Mutating a nanobody against ribosomal silencing factor RsfS

The target was ribosomal silencing factor RsfS from an unclassified Candidatus Melainabacteria.

Target sequence: MGLNDLDFAFIAANAANEKKGENILLLDVSKLTVISDYFLIVTAKSIPQIEAISKHIEETLLKLNYKMISKEGFVGSNWIVLDFGNLIVHIMSEKERNYYKLERFWSNGIIIDKKKWEKAS

Starting nanobody, numbered sequentially rather than by an antibody scheme: EVQLQASGGGLVQPGGSLRLSCAASGITISSYAMSWYRQAPGKQREVVATIFPNGDTYYQDSVEGRFTISRDMAKNTVYLQMNSLKPEDTAVYFCNAKDIILGKSNYWGQGTQVTVSS

Structure prediction before any mutation:
């Protein structure tokens, strides 16, 4: 059985966690919009960490043939957006995360609890 | 062909006021987080004020209480009312439109110079 977009969203969340991403929020927005199914929002404490998380997510998903459509810096290296189509990943500095508070615009989305996406042990 | 046309800058004495305008075309401003950024010589560009799609406004601490961001939907224009101006507000001011929901669009206007000196 092949992996679906939810599986890739879980893998991306774990990849962020492995690089010590903070305040990792995974949202199911598939019932709210047709543009994408999942949003992953991650906070990092430094530009090198933002870049490390970004690279790790991209490489991990590429190894599973889940290819990135685009990568864009919204505030230089302080806010990077990775577009995988049905999964959108926001990697933000603490300052940008606190200023923009993206999750409030998707408050009607379904939060996927950390217990559900974190690797079982 | 998105265009963000900033205007209204100039030279003003300390304590004075200016109003900046950002006329947008190619986008509908209510769908974007509309921000004013500024960049002083030798410094990094920094966000000054943002008006969000839902109408909420946020400000940098150093300008809160002195600056007001607003928008006119009929004119598709964003404004920055700058009161009680200080020399440290001297900078090139830029209008910015971000699609903060999808993360797919990030547009910048050309800057307008604001100089505060006696």
């Amino acid at each position: 059985m092949g992996l679906n977009d939810l599986d890739f969203a879980f893998i991306a969340a774990n990849a962020a966690n492995e690089k010590k991403g903070e305040n990792i929020l995974l949202l199911d927005v598939s019932k709210l919009t047709v543009i994408s199914d999942y949003f992953l929002i991650v906070t990092a404490k430094s530009i090198p960490q933002i870049e490390a998380i970004s690279k790790h997510i991209e490489e991990t998903l590429l190894k599973l043939n889940y290819k990135m459509i685009s990568k864009e810096g919204f505030v230089g290296s302080n806010w990077i957006v990775l577009d995988f189509g049905n999964l959108i990943v926001h990697i933000m500095s603490e300052k940008e995360r606190n200023y923009y508070k993206l999750e409030r615009f998707w408050s009607n989305g379904i939060i996927i609890d950390k217990k559900k996406w974190e690797k079982a042990s | 062909e998105v265009q963000l046309q900033a205007s209204g800058g100039g030279l003003v004495q300390p304590g004075g006021s200016l109003r900046l305008s950002c006329a947008a075309s190619g986008i509908t401003i209510s769908s974007y987080a509309m921000s004013w950024y500024r960049q002083a010589p030798g410094k990094q560009r920094e966000v000054v004020a943002t008006i969000f799609p839902n109408g909420d406004t946020y400000y940098q601490d150093s300008v809160e209480g002195r600056f007001t961001i607003s928008r006119d939907m009929a004119k598709n224009t964003v404004y920055l009312q700058m009161n009680s101006l200080k020399p440290e507000d001297t900078a090139v001011y830029f209008c910015n439109a971000k699609d903060i929901i999808l993360g797919k669009s990030n547009y910048w206007g050309q800057g307008t110079q604001v100089t505060v000196s006696s």

Every structure and every verdict on binding here came from computation, with nothing measured in an experiment.

The first mutant changed Pro53 to Arg and Tyr58 to Trp in the nanobody's CDR2. Pro53 had only grazed target Phe105, while Tyr58 had packed against and hydrogen-bonded to target Tyr99 and Arg104. The pair ranked worse than the starting design, which remained the template, meaning the best design so far and the basis for the next mutant. No reliable pose was predicted, and neither mutation could be blamed alone.

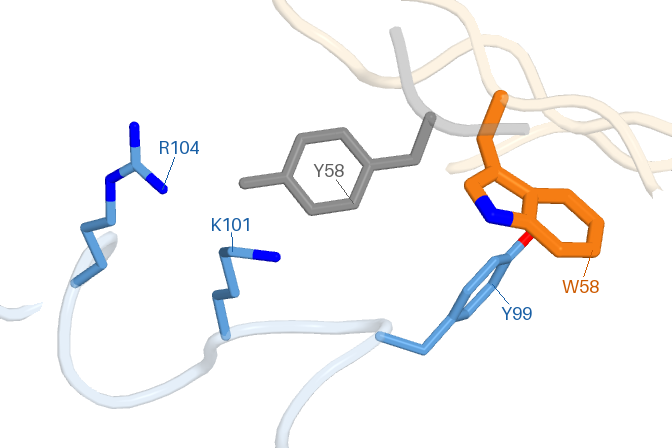
Tyr58 to Trp beside target Tyr99, Lys101 and Arg104, with the old side chain gray, the new one orange and target residues blue. In every panel, a dashed line is a polar contact in that particular model; the description keeps to bonds found in a majority of the models.

In CDR3, Ser105, which had brushed target Phe74, was mutated to Thr. This mutant was inferior by the score and could not be placed confidently on the target. So faint an original contact did not explain the loss.

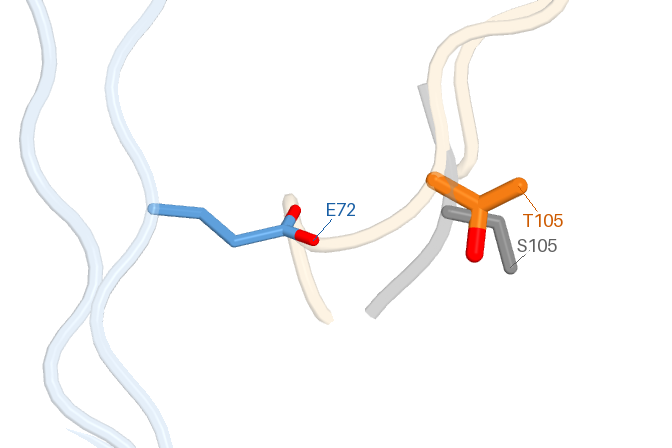
Ser105 to Thr near target Glu72.

Asp56 to Ala removed a CDR2 carboxylate that had formed a salt bridge with target Arg104. The result ranked worse. Its pose was uncertain, but since alanine cannot pair with arginine's positive charge, the missing bridge was a plausible cause.

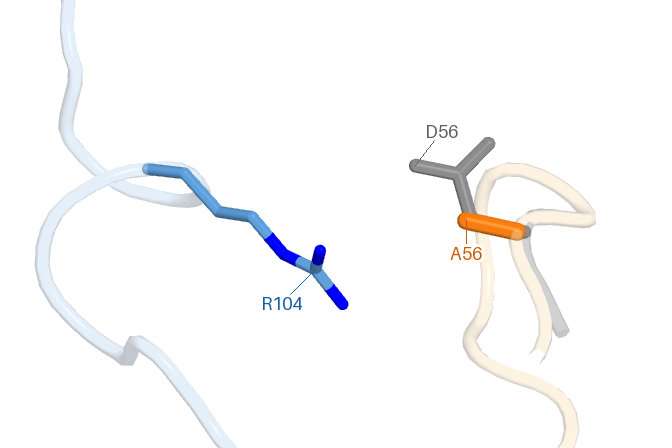
Asp56 to Ala, overlaid on the template's pose, with target Arg104.

Thr50 to Ser trimmed a methyl group from a CDR2 residue that had rested against target Tyr99 and hydrogen-bonded to it. The mutant ranked worse and gave no dependable pose. Serine keeps a hydroxyl and could in principle have made the same bonds, so the cause stayed unclear.

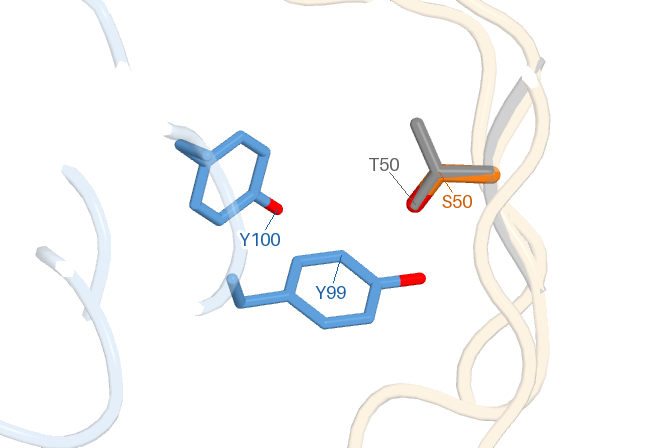
Thr50 to Ser, overlaid on the template's pose, with target Tyr99 and Tyr100.

The next mutant combined Asp99 to Thr with Ser105 to Thr, at two CDR3 positions in only glancing contact with target Phe74. It was inferior by the score, again without a trustworthy pose. Ser105 to Thr had already ranked worse alone, so this revealed little about position 99.

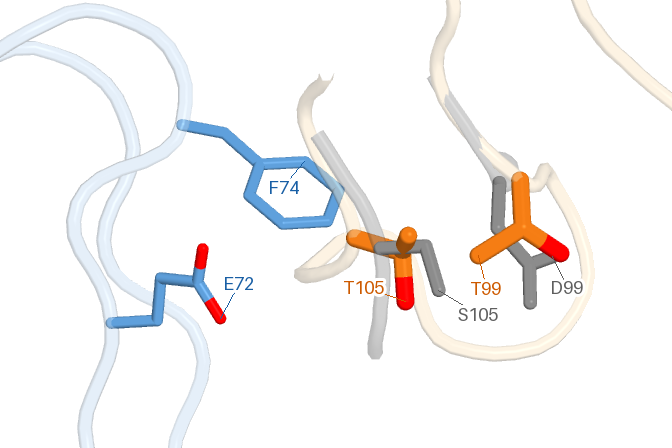
Asp99 to Thr and Ser105 to Thr, overlaid on the template's pose, with target Glu72 and Phe74.

Pro53 to Met was then paired with Leu102 to Phe in the binder's CDR3. The proline had skimmed target Phe105, and the leucine had leaned on target Ile35. This mutant ranked better and became the template. Phe102 kept the Ile35 contact and also reached target Phe39, whereas Met53 found no steady partner. A larger ring covering more hydrophobic surface was the likelier explanation, although neither mutation was tested separately.

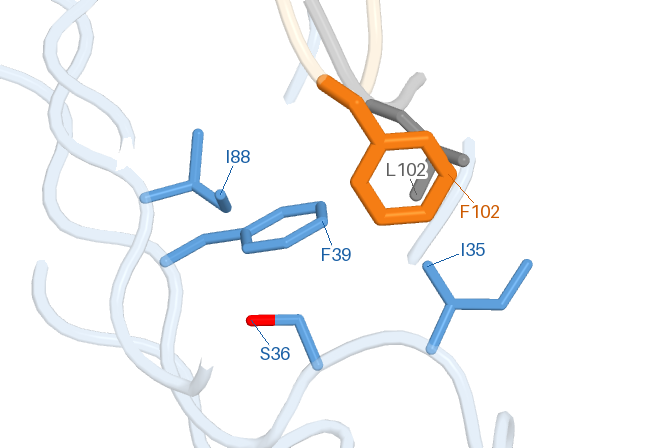
Binder Leu102 to Phe among target Ile35, Ser36, Phe39 and Ile88.

Gly103 to Leu added a side chain where CDR3 had scarcely met target Glu72, Phe74 and Val81. It proved superior by the score and was carried forward. Leu103 settled against target Trp79 and Val81, while its neighbors Ile101 and Phe102 gained contacts with target Ile35 and Asp83, respectively. Elsewhere, binder Tyr37 and Tyr58 each lost a hydrogen bond, and binder Lys98 left target Phe74. Covering a nonpolar patch that glycine had left open probably outweighed those losses.

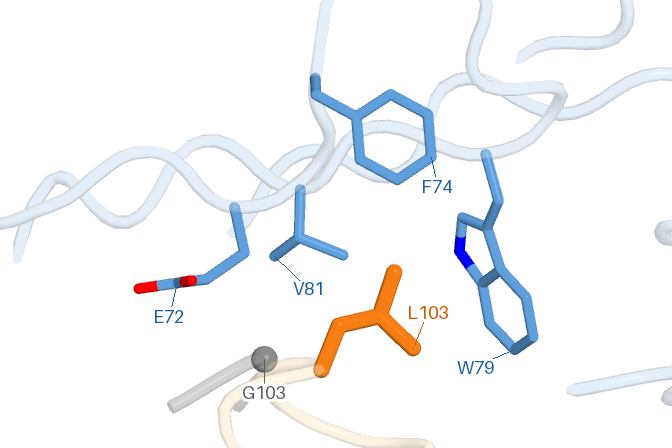
Gly103 to Leu with target Glu72, Phe74, Trp79 and Val81.

Two CDR2 mutations followed together, Phe52 to Tyr and Asp56 to Leu. In the template, Phe52 lay against target Tyr100 and Asp56 paired with target Arg104. The mutant ranked far worse. Tyr52 hydrogen-bonded to the backbone of target Tyr100 and met Phe105, but Leu56 made only marginal contacts, and new hydrogen bonds from binder Tyr37 and Asn54 did not rescue the design. Losing the salt bridge may have contributed, as with Asp56 to Ala, though the tyrosine could have shared the blame.

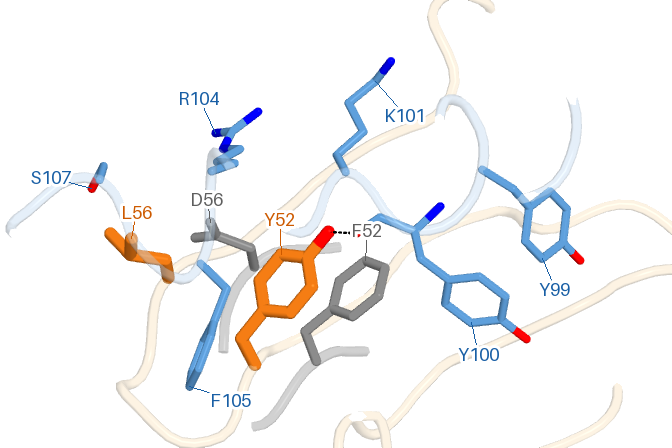
Phe52 to Tyr and Asp56 to Leu with target Tyr99, Tyr100, Arg104, Phe105 and Ser107.

Ile100 to Leu moved the branch point of a CDR3 side chain nestled against the target's Trp79, Tyr100 and Leu102. By the score, leucine was inferior. It touched the same residues, so the contacts offered no explanation, though isoleucine's shape may have suited the site or the loop better.

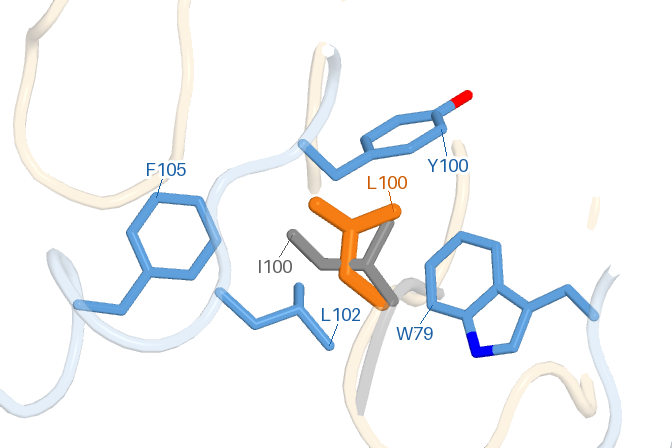
Ile100 to Leu with target Trp79, Tyr100, Leu102 and Phe105.

Binder Leu103, which sat against target Trp79 and Val81, was next mutated to Phe. This ranked far worse than the template, and no convincing pose emerged. A broad, rigid ring may not have fitted the space that held leucine.

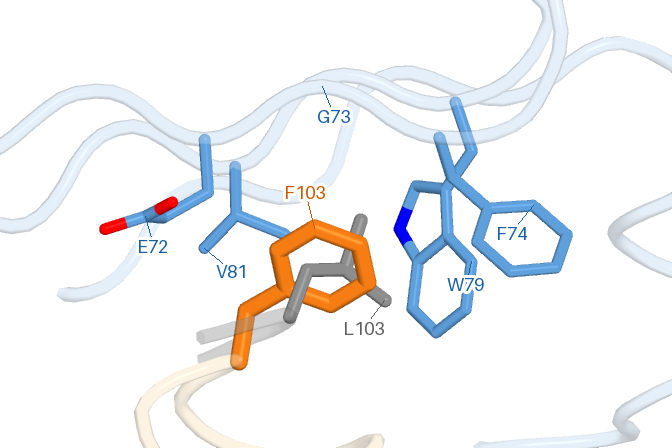
Leu103 to Phe near target Glu72, Phe74, Trp79 and Val81.

Asn54 to Asp put a negative charge on a CDR2 residue that had packed against target Phe105. The mutant was superior by the score, and Asp54 joined the template. It kept the same contact, which left the gain unexplained by packing. Attraction to nearby target Arg104 was a reasonable guess, although this model showed no salt bridge between them.

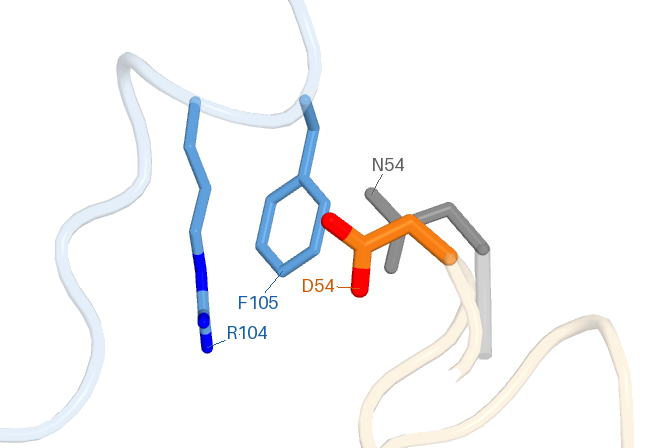
Asn54 to Asp beside target Arg104 and Phe105.

Thr50 to Gly removed the side chain of a binder residue that still packed against and hydrogen-bonded to target Tyr99. The mutant ranked about level with the template, which kept Thr50. Gly50 hardly reached Tyr99, but binder Ser35 now hydrogen-bonded to it, and binder Ala33 met target Tyr100 as binder Lys98 lost its bond there. Neighbors apparently compensated. Threonine was therefore dispensable in this template, and the earlier serine result could not simply be put down to lost bulk.

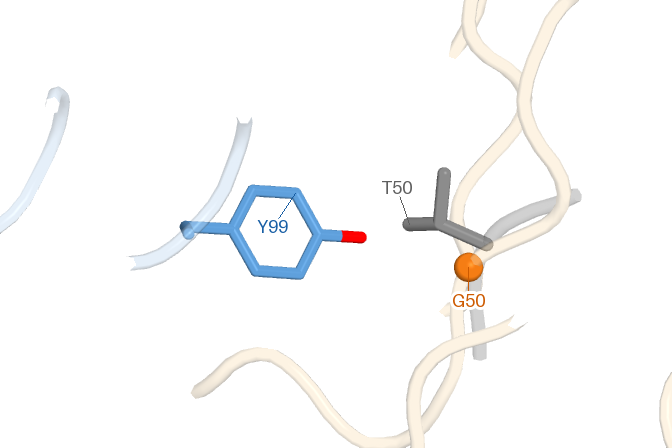
Thr50 to Gly beside target Tyr99.

Another mutant joined Phe52 to Tyr with Asp54 to Ala. Phe52 was by now surrounded by target Tyr99, Tyr100, Arg104 and Phe105, and Asp54 touched Phe105. The combination was far inferior by the score. Tyr52 hydrogen-bonded to the backbone of target Tyr99 but packed only against Tyr100. Ala54 still met target Phe105, while binder Ile100 lost it. Poorer packing and the missing charge could both have mattered.

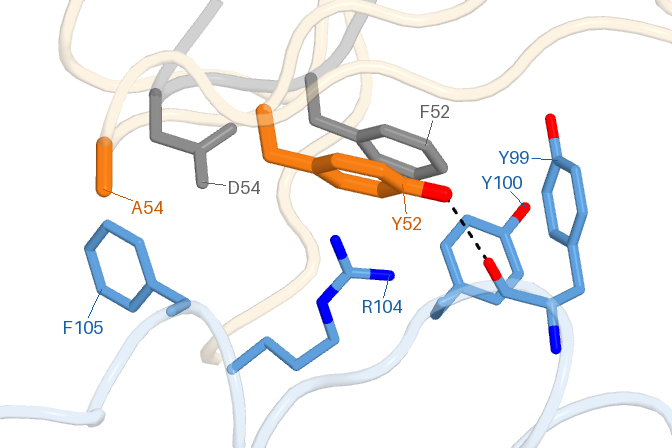
Phe52 to Tyr and Asp54 to Ala with target Tyr99, Tyr100, Arg104 and Phe105.

Phe52 to Tyr was then made alone, adding a hydroxyl to the ring within that same cluster of target residues. It ranked worse, even though Tyr52 kept all the packing partners and added a hydrogen bond to the backbone of target Tyr99. A hydroxyl must shed water to enter an interface, and the new bond may not have repaid that cost. The steeper fall of the preceding double mutant suggested that Asp54 to Ala had done further harm.

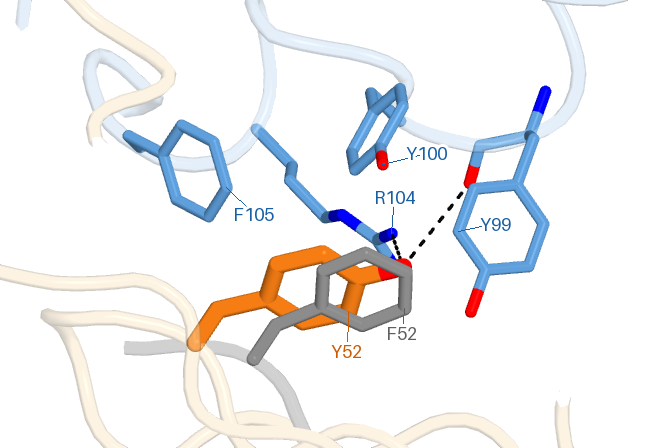
Phe52 to Tyr with target Tyr99, Tyr100, Arg104 and Phe105.

Tyr58 to Asn came together with Asp99 to Glu. Binder Tyr58 had been resting on target Tyr99, while binder Asp99 had no lasting contact. The mutant ranked better, and both mutations entered the template. Asn58 still packed against Tyr99 and also hydrogen-bonded to its backbone, whereas Glu99 had no stable partner on the target. Binder Thr50 gained a backbone hydrogen bond with Tyr99 and Asp54 formed a salt bridge with target Arg104, though binder Lys98 lost its bond to target Tyr100. The smaller amide may have let CDR2 seat more snugly, but an indirect effect of Glu99 could not be excluded.

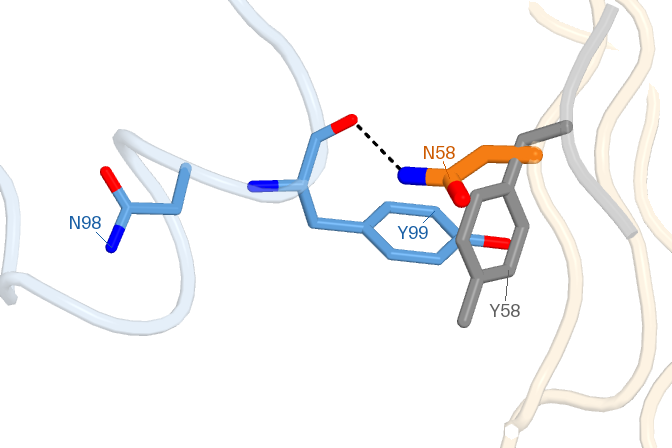
Tyr58 to Asn beside target Asn98 and Tyr99.

Phe52 to Ile put a branched aliphatic group in place of the ring that contacted target Tyr99, Tyr100, Arg104 and Phe105. The score judged it inferior. Ile52 merely grazed Tyr100 and Phe105, binder Asp54 lost its salt bridge, and binder Ile100 parted from Phe105. Taken with the tyrosine result, this suggested that the site preferred an aromatic ring without a polar tip.

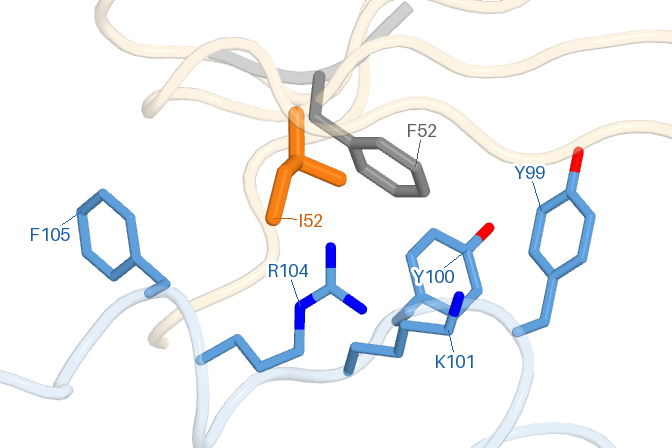
Phe52 to Ile with target Tyr99, Tyr100, Lys101, Arg104 and Phe105.

Leu103 to Tyr replaced the CDR3 side chain covering target Trp79 and Val81. The mutant ranked far worse. Tyr103 kept both partners and also reached the target's Phe74, His90 and Leu102, but the nanobody shifted. Despite some new contacts elsewhere, binder Asp54 lost target Arg104 and Phe105, and binder Ile101 lost target Phe39. As with phenylalanine, the ring was probably too bulky for the template's pose, so extra local contacts came at a cost to the wider interface.

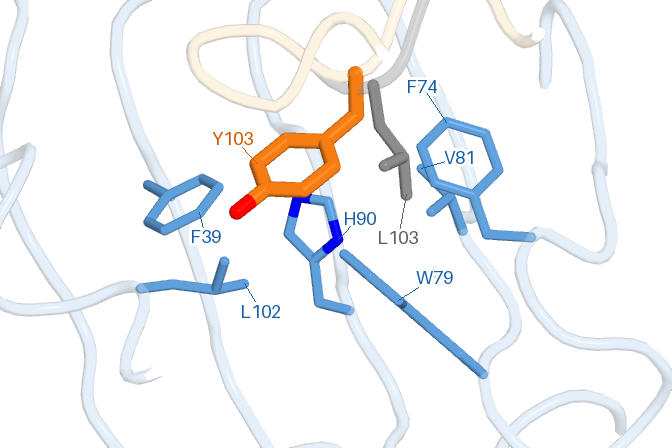
Leu103 to Tyr, with the template overlaid on the new pose, among target Phe39, Phe74, Trp79, Val81, His90 and Leu102.

Phe102 to Ser and Leu103 to Val shrank two adjacent CDR3 residues. Phe102 had contacted target Ile35, Asp83 and Ile88, and Leu103 had covered target Trp79 and Val81. Together they were far inferior by the score. Ser102 retained only Ile35 and Val103 made no consistent contact, although binder Ile101 picked up target Trp106. Lost hydrophobic packing was the likely cause, with each mutation's share unknown.

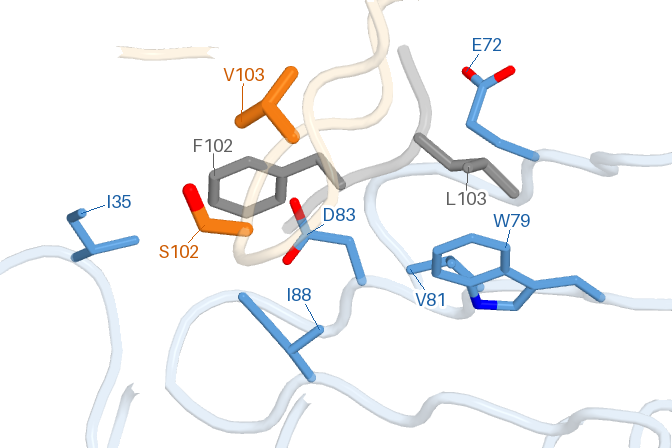
Phe102 to Ser and Leu103 to Val with target Ile35, Glu72, Trp79, Val81, Asp83 and Ile88.

The best design overall carried Pro53 to Met, Asn54 to Asp, Tyr58 to Asn, Asp99 to Glu, Leu102 to Phe and Gly103 to Leu. It ranked far better than the starting nanobody, and its interface was predicted with confidence.

Final sequence: EVQLQASGGGLVQPGGSLRLSCAASGITISSYAMSWYRQAPGKQREVVATIFMDGDTNYQDSVEGRFTISRDMAKNTVYLQMNSLKPEDTAVYFCNAKEIIFLKSNYWGQGTQVTVSS

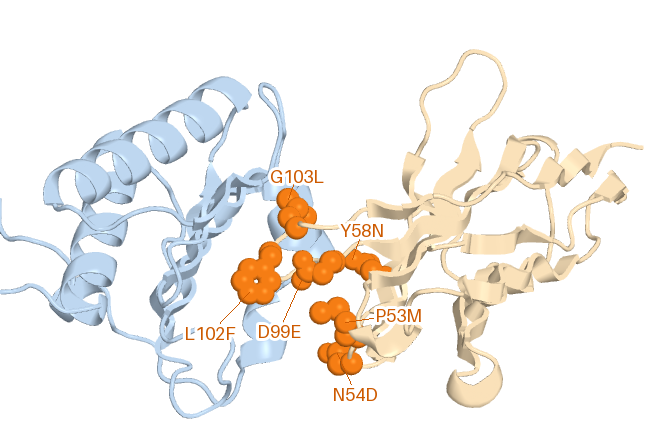
The whole final complex, with the target pale blue, the binder pale orange and side chains that differ from the start as orange spheres.

The predictions favored a binder that laid a hydrophobic CDR3 across the target's strands and neighboring residues. Binder Ile100 met target Trp79, Tyr100, Leu102 and Phe105, and binder Ile101 packed against target Phe39 and made a backbone hydrogen bond with His90. A large nonpolar residue such as Phe at binder position 102 covered target Ile35 and Ile88. At position 103, leucine appeared long enough to reach target Trp79 and Val81 without displacing the nanobody. Beside this stretch, binder Lys104, which was never varied, bonded to target Ser70 and Glu72.

In CDR2, the predictions favored Phe52 amid the target's helical Tyr99, Tyr100, Arg104 and Phe105, with acidic side chains at binder positions 54 and 56 to pair with Arg104. Small polar residues, Thr50 and Asn58, hydrogen-bonded to target Tyr99, although glycine did about as well at 50 and Asn58 was never tested alone. Binder Met53 and Glu99 likewise had no separately demonstrated benefit.

The predictions disfavored aromatic rings at binder position 103, shrinking 102 and 103 together, Tyr or Ile at 52, and removing either CDR2 acid. Even conservative mutations such as Ile100 to Leu, Thr50 to Ser and Ser105 to Thr ranked worse, and an added hydrogen bond or contact was no guarantee of better predicted binding.